User: The target is an N-acetyltransferase domain-containing protein from Bacillales.

Target sequence: MVWQEKSLQPVEDLTLRQAEVDDLDMRIRLSVEAFGMSREDAQSMERSFEKEGNTNMLMIDVNGQTVGKIRVSQKDGQAWIYGFSILPEHQGKGIGRNVLRRVIKDQSSVGHSVHLEVETKNDHALGLYKAVGFQIVHSQDYYLYRL

Starting binder: MLELLRSSVTASIDGEPLRYRRILIAILAEDREALERAKRNAERVVREALRRRGEPDQPLRITFSGPEAVNVQFPLADPFSAQVRVRLGERR

Predicted complex (target, then binder):
């Protein structure tokens, strides 16, 4: 994902659809190619989600082609975004911004707040989230302590 | 030795304006005696992490959840949560 997305453009035929069992290979590919995970780690992670069920995993289709995924987990009036990824060859075209706005609109219509976690050094993701209206509300530091 | 692994933020739209800061600490213990020592010393480890962040010294509430986690909450107007995880090492 580039540090600055292009200015907002209409995205043709953008659909968020429920993930199905046949999407497993694409979800693994997205974790490898978009997040840089090892294939072994990506397989383990995606099979873990499959055991929980796929009711909160959405595939991102543009012009009938699956190009990304986003997991939206809902609990207690809150929607949490996880694993948001778009194939590298489809980044920088405004898809990410349009997906986020769609999710925000859908969740707002049922009264849910929308939340995500992002590393502080990921400047371009932070820029994208702020541009669509996210505000920072918490911070976390993770330590390892060796005795 | 305390090592910072990563830092992140939570961002929200239409969320409640409750602000807190969280420290998550994994303590790797080589054996059961080290594990019990780590649990007894958890406050000292959390305070060292706070000092490294430049946070003021303040009252702490430390809790353990399961064998791997300690939640620490600050009771005042600037809530702060620390989770300390203690794991037995590979030697069993």
């Amino acid at each position: 994902m580039v540090w600055q997305e292009k200015s907002l453009q209409p995205v043709e035929d953008l659909t968020l659809r429920q993930a199905e069992v046949d999407d497993l290979d694409m979800r693994i590919r997205l974790s490898v190619e978009a997040f840089g995970m090892s294939r072994e780690d990506a397989q383990s992670m995606e099979r873990s989600f499959e055991k929980e069920g796929n009711t909160n995993m959405l595939m991102i289709d543009v012009n009938g082609q699956t190009v990304g995924k986003i997991r939206v987990s809902q609990k207690d009036g809150q929607a949490w975004i996880y694993g948001f990824s778009i194939l590298p060859e489809h980044q920088g075209k405004g898809i990410g911004r349009n997906v986020l706005r769609r999710v925000i609109k859908d969740q707002s219509s049922v009264g849910h707040s929308v939340h995500l976690e992002v590393e502080t050094k990921n400047d371009h993701a932070l820029g994208l989230y702020k541009a669509v209206g996210f505000q920072i509300v918490h911070s976390q530091d993770y330590y390892l302590y060796r005795l | 030795m305390l090592e910072l692994l990563r830092s992140s933020v939570t961002a929200s739209i239409d969320g409640e304006p409750l602000r807190y800061r969280r420290i998550l600490i994994a303590i790797l213990a080589e054996d059961r005696e080290a594990l019990e020592r780590a649990k007894r010393n958890a406050e000292r480890v959390v305070r060292e992490a706070l000092r490294r962040r430049g946070e003021p010294d303040q009252p702490l509430r430390i809790t353990f959840s399961g064998p791997e986690a300690v939640n620490v909450q600050f009771p005042l107007a600037d809530p702060f949560s620390a989770q300390v995880r203690v794991r037995l090492g590979e030697r069993r």

Every structure and binding verdict here comes from computation, not experiment.

The first variant changes binder Leu5 to Trp and Val45 to Ile. Leu5 packs on target Tyr143 and Leu144, and Val45 on Tyr145. Is this a predicted upgrade?

Advisor: No, a large downgrade, and the starting design remains the incumbent. The model cannot place the variant confidently. Tryptophan may be too bulky for this strand position, but the two substitutions cannot be judged separately.

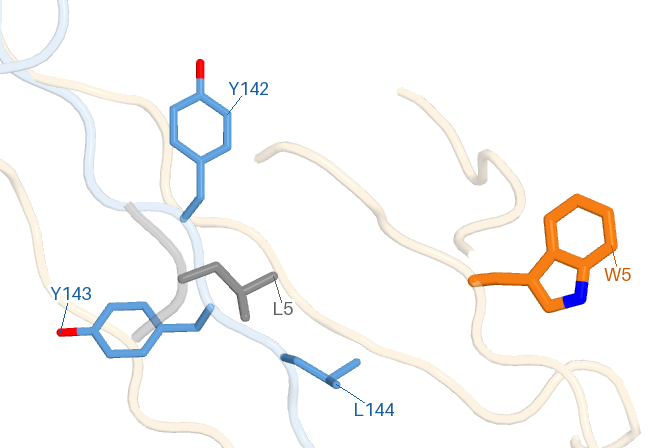
Leu5 to Trp, overlaid on the starting pose, with the old side chain gray, the new one orange and target Tyr142, Tyr143 and Leu144 blue. These views use one predicted model apiece and draw its polar contacts as dashes; the text follows the consensus of the predictions, so the two can differ.

User: Next come Ala11 to Asp and Ile25 to Trp, which touch target Phe134 and Tyr143 respectively. Should this variant bind worse than the incumbent?

Advisor: Yes, it is predicted to be far worse, with no reliable bound structure. A charge beside a phenylalanine could be costly, as could a large ring in isoleucine's space.

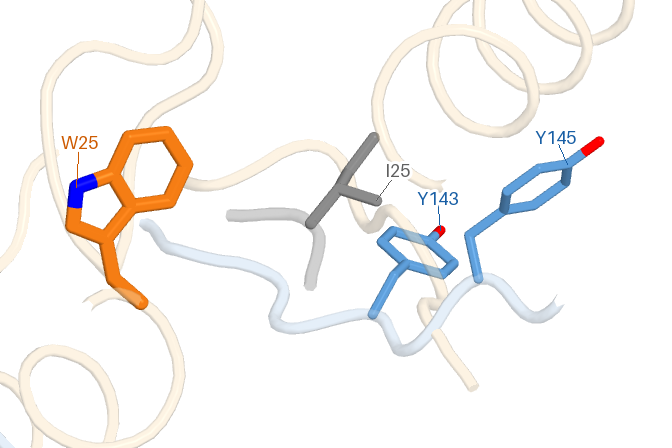
Ile25 to Trp, overlaid on the starting pose, near target Tyr143 and Tyr145.

User: Take Ala11 to Leu with Ile13 to Pro. Both old residues touch target Phe134, and Ile13 also meets Ile104, Gly133 and Val114. If built, would this beat the incumbent?

Advisor: Most likely, yes: the predicted gain is large, and it becomes the incumbent. Leu11 keeps alanine's backbone bond to target Leu116 and packs against Leu116, Val118, Tyr129, Phe134, Gln135 and Ile136, apparently filling a hydrophobic pocket. Pro13 gives up a backbone bond to target Val114 but packs on it, Ile104 and Phe134. Either substitution may contribute.

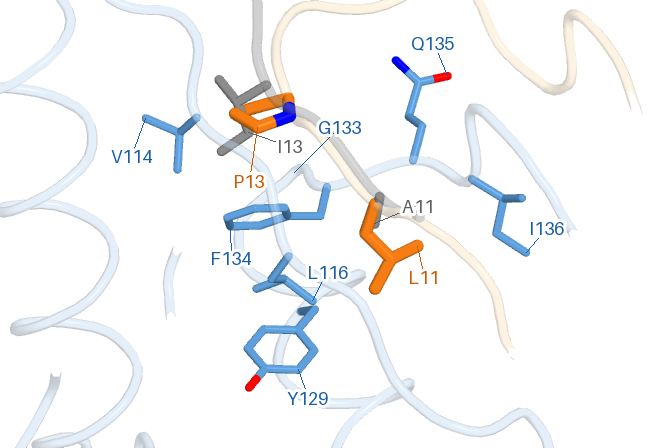
Ala11 to Leu and Ile13 to Pro among target Val114, Leu116, Tyr129, Phe134 and Ile136.

User: Leu5 packs on target Leu144, while Ala34 only grazes Leu147. Is predicted binding preserved, improved or reduced after Leu5 to Arg and Ala34 to Lys?

Advisor: Reduced. Arg5 packs on target Tyr143 and Leu144, and Lys34 on Leu147, but binder Leu28 loses a backbone bond to Leu147. Charged side chains may be poor partners for these nonpolar surfaces.

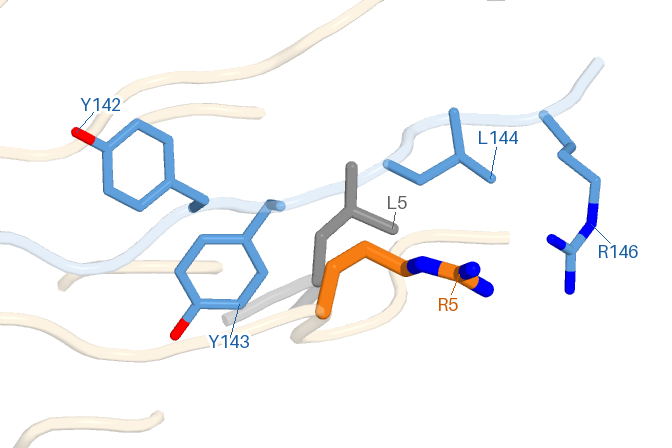
Leu5 to Arg beside target Tyr142, Tyr143, Leu144 and Arg146.

User: Glu3 makes a backbone bond with target Leu144, Glu16 brushes Ile136 and Val137, and Ile23 rests on Tyr143. Do Glu3 to Asp, Glu16 to Tyr and Ile23 to Met make an upgrade?

Advisor: No, a predicted downgrade, even though Asp3 adds a salt bridge to target Arg146. Tyr16 hardly reaches the target, and Met23 stays on Tyr143. Aspartate and methionine favor strands less than isoleucine does, which might matter, but the contacts identify no clear cause.

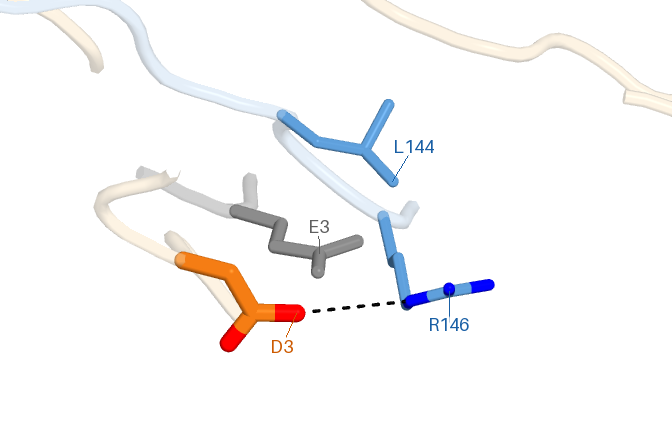
Glu3 to Asp near target Leu144 and Arg146.

User: Consider Leu4 to Ile, Leu5 to Ala and Leu76 to Val. Leu4 packs on target Asp141 and Tyr143, Leu5 on Leu144, and Leu76 skims Leu144. Should binding be worse?

Advisor: Yes, much worse in the prediction. Ile4 keeps only target Tyr143, Ala5 keeps only its backbone bond to Tyr142, and Val76 makes no lasting contact. Uncovering target Leu144 is a plausible cost.

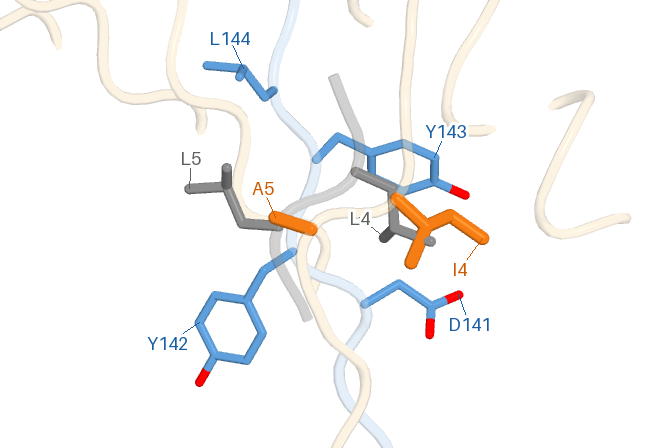
Leu4 to Ile and Leu5 to Ala along target Asp141 to Leu144.

User: What about Glu3 to Pro and Gly15 to Pro? Glu3 pairs with target Leu144's backbone, and Gly15 lightly touches Gln135 and Val137. Would this outdo the incumbent?

Advisor: Probably not; it is predicted to fall far short. Pro3 retains the pairing, but Pro15 drifts off the target, and binder Met1 loses its backbone bond to target Arg146. Proline's rigid ring may distort the strand end or the loop.

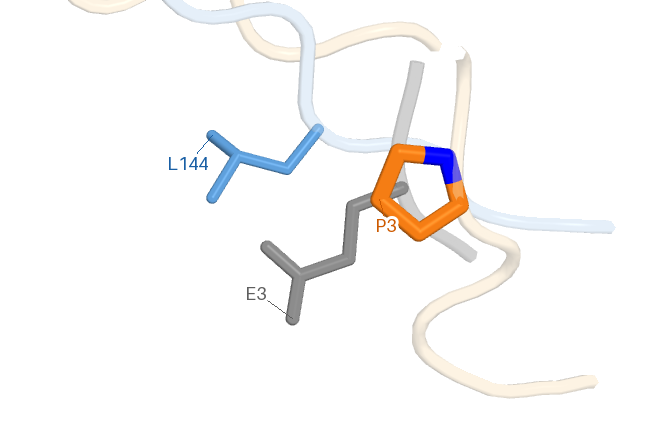
Glu3 to Pro opposite target Leu144.

User: Glu3, Leu5 and Leu76 all meet target Leu144, the last only faintly. How does predicted binding respond to Glu3 to Asp, Leu5 to Arg and Leu76 to Met?

Advisor: It is reduced. Asp3 and Arg5 keep the old contacts, while Met76 has no stable one. So little changes that the contacts leave the drop unexplained, though Asp3 and Arg5 each appear in an earlier losing variant.

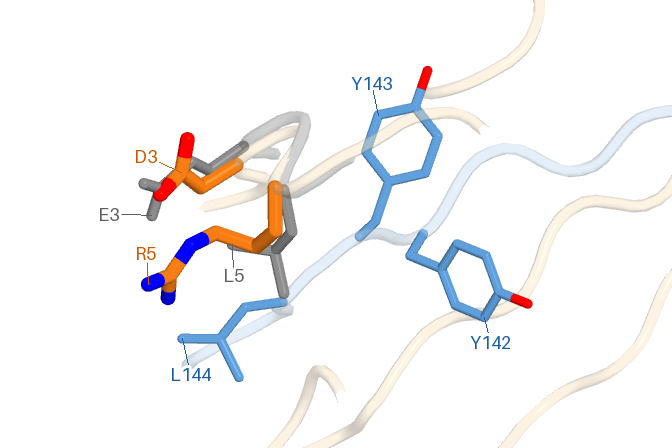
Glu3 to Asp and Leu5 to Arg beside target Tyr142, Tyr143 and Leu144.

User: Leu4 touches target Asp141 and Tyr143, Ile25 touches Tyr143, and Ala38 touches Leu147. Is Leu4 to Val with Ile25 to Leu and Ala38 to Val an upgrade?

Advisor: No, a large predicted downgrade. Val4 loses target Asp141, and the other two keep their partners, but binder Leu28 loses contacts with target Leu144 and Leu147. Even conservative changes in shape may shift how the strands sit together.

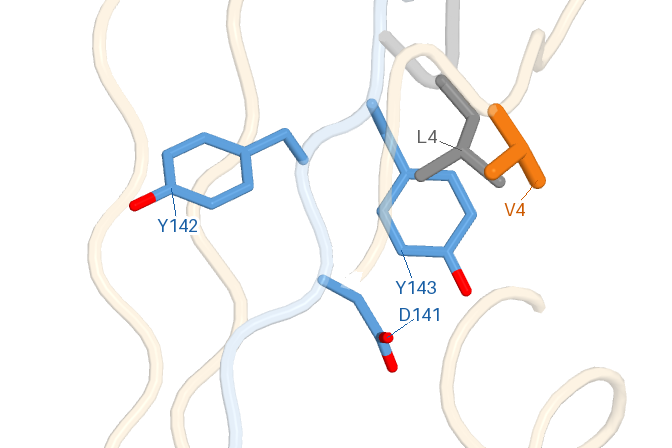
Leu4 to Val near target Asp141, Tyr142 and Tyr143.

User: Now Leu18 to Arg and Arg22 to Glu. Leu18 has a backbone bond with target Ile136; Arg22 pairs with Ser139 and Asp141 and hydrogen-bonds to Gln140. Should this bind worse?

Advisor: No, it is predicted to bind better and becomes the incumbent. Both new side chains pack on and hydrogen-bond to target His138, which probably welcomes polar partners. Arg18's backbone now pairs with target Val137, and Glu22 retains the old backbone bonds.

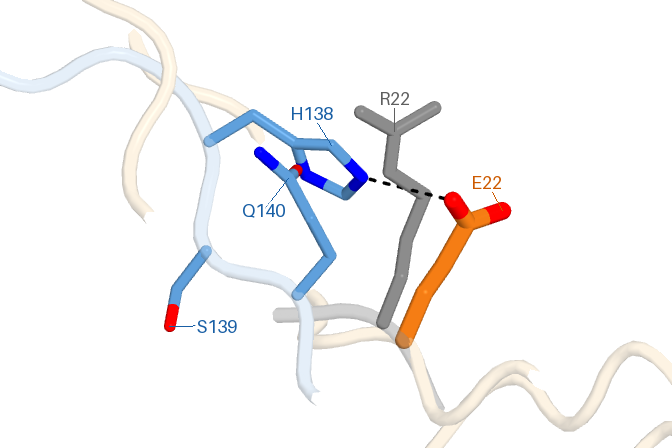
Arg22 to Glu beside target His138, Ser139 and Gln140.

User: Ser12 hydrogen-bonds to target Val114's backbone and packs on His115 and Val137. Ala26 pairs with Tyr143 and Tyr145. Would Ser12 to Tyr with Ala26 to Tyr beat the incumbent?

Advisor: Probably not; the prediction puts it far behind. Tyr26 adds packing on target Leu144, but Tyr12 loses the bond to Val114, and binder Leu11 trades target Tyr129 for Leu126. The rings may crowd sites suited to small residues.

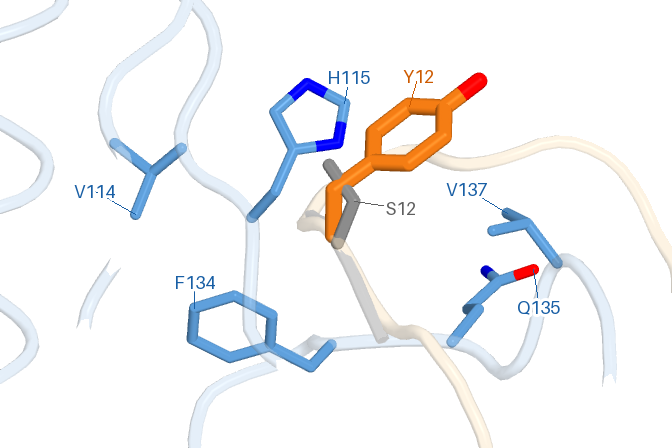
Ser12 to Tyr near target Val114, His115, Gln135 and Val137.

User: Gln73 packs on target Tyr142, while Ala42 and Pro75 have no consistent target contact. Do Ala42 to Leu, Gln73 to Leu and Pro75 to Gly preserve, improve or reduce predicted binding?

Advisor: They improve it, making this the incumbent. Leu42 reaches from its helix to target Tyr145, which binder Met1 now also touches. Leu73 only grazes target Tyr142, and Gly75 stays clear. Better burial of Tyr145 is a likely reason, though no substitution is isolated.

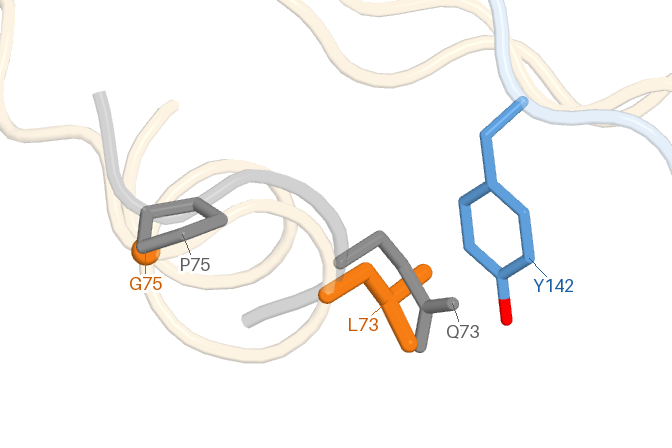
Gln73 to Leu and Pro75 to Gly near target Tyr142.

User: Leu4 packs on target Asp141 and Tyr143; Asp14 touches Ser113 and bonds to Val114's backbone. Is Leu4 to Phe with Asp14 to Asn an upgrade?

Advisor: No, more of a predicted sidegrade, so the incumbent stays. Asn14 adds a hydrogen bond to target Ser108, while binder Gly15 loses one to Gln135. Phe4 keeps only target Tyr143, suggesting that losing Asp141 packing need not be costly.

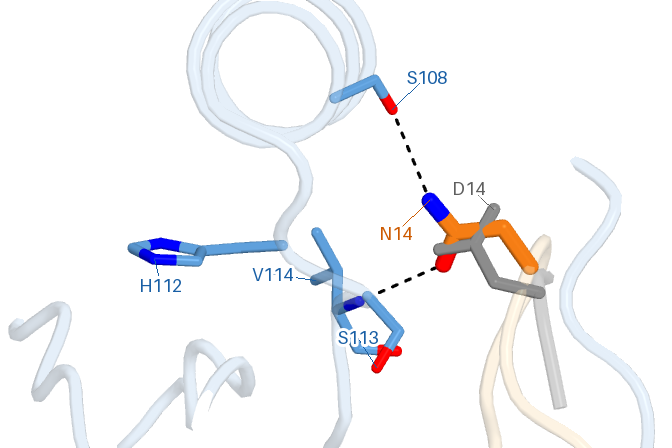
Asp14 to Asn near target Ser108, His112, Ser113 and Val114.

User: Leu28 packs on target Leu144 and Arg146, and Ala34 just brushes Leu147. Should Leu28 to Val with Ala34 to Ile bind worse?

Advisor: No, the prediction is about level, and the incumbent stands. Val28 loses that packing but keeps its backbone bonds to target Tyr145 and Leu147. Ile34 packs on Leu147, and binder Glu30 gains a backbone bond to it, so gains may offset losses.

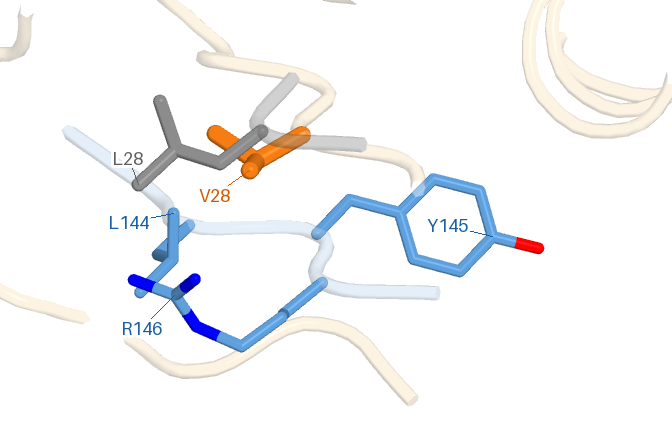
Leu28 to Val beside target Leu144, Tyr145 and Arg146.

User: Ser8 hydrogen-bonds to target Glu117 and Gln140, and Glu16 skims Val137. Would Ser8 to Thr with Glu16 to Leu overtake the incumbent?

Advisor: Probably not; it is predicted to be far weaker, with no trustworthy placement on the target. Threonine keeps the hydroxyl, but its extra methyl may not fit this polar site. Leu16 could share the blame.

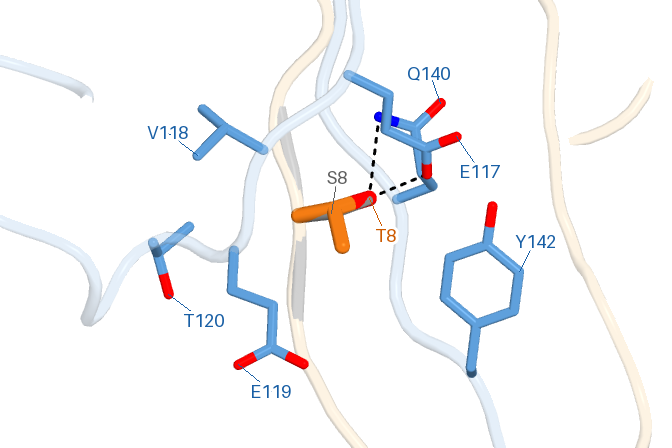
Ser8 to Thr near target Glu117, Gln140 and Tyr142.

User: Ile25 packs on target Tyr143, and Ile27 on Tyr145. What happens to predicted binding after Ile25 to Leu and Ile27 to Leu?

Advisor: It is greatly reduced, and the modelled complex is too uncertain to read. Isoleucine's branching near the backbone favors strands and may be needed here. Every variant replacing Ile25 fares far worse, though always alongside other substitutions.

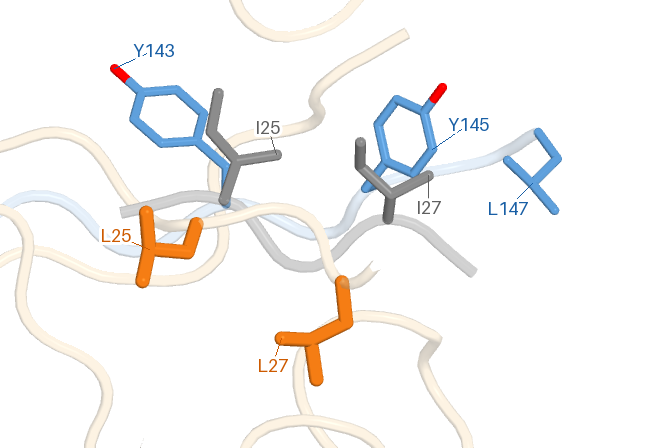
Ile25 to Leu and Ile27 to Leu near target Tyr143, Tyr145 and Leu147.

User: Which design is best overall?

Advisor: The incumbent carrying Ala11 to Leu, Ile13 to Pro, Leu18 to Arg, Arg22 to Glu, Ala42 to Leu, Gln73 to Leu and Pro75 to Gly. Its interface is confidently modelled, and it is predicted to bind far better than the start.

Final binder: MLELLRSSVTLSPDGEPRRYREILIAILAEDREALERAKRNLERVVREALRRRGEPDQPLRITFSGPEAVNVLFGLADPFSAQVRVRLGERR

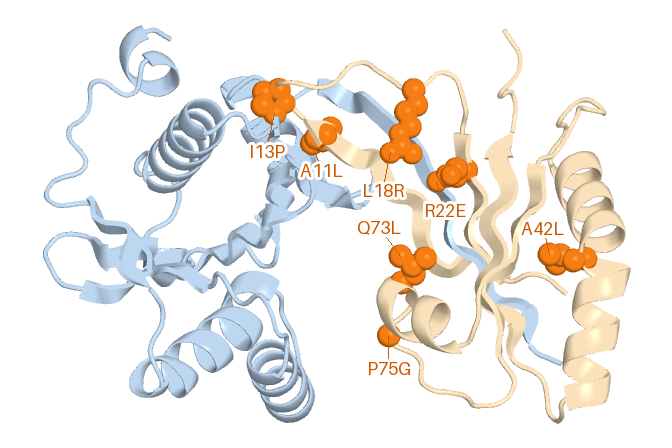
The final complex, with the target pale blue, the binder pale orange and substituted side chains as orange spheres.

User: What does this target want from a binder?

Advisor: The predictions favor two binder strands, around positions 3 to 12 and 22 to 28, pairing backbone to backbone with the target's strands. On that frame, they favor Leu11 in the pocket around target Leu116, Tyr129 and Phe134, with Pro13 nearby. Leu5 covers target Leu144, Ile25 and Ile27 support Tyr143 and Tyr145, and Leu42 adds cover for Tyr145. Small hydroxyl-bearing Ser8 and Ser12 supply hydrogen bonds, while polar Arg18 and Glu22 engage target His138.

Binder positions 14, 28 and 34 appear more tolerant, and position 4 accepts phenylalanine. The predictions argue against charge at 11, replacing Leu5 or Ile25, enlarging either serine, and prolines at 3 and 15. Since substitutions always come in groups, each single-position preference remains an inference.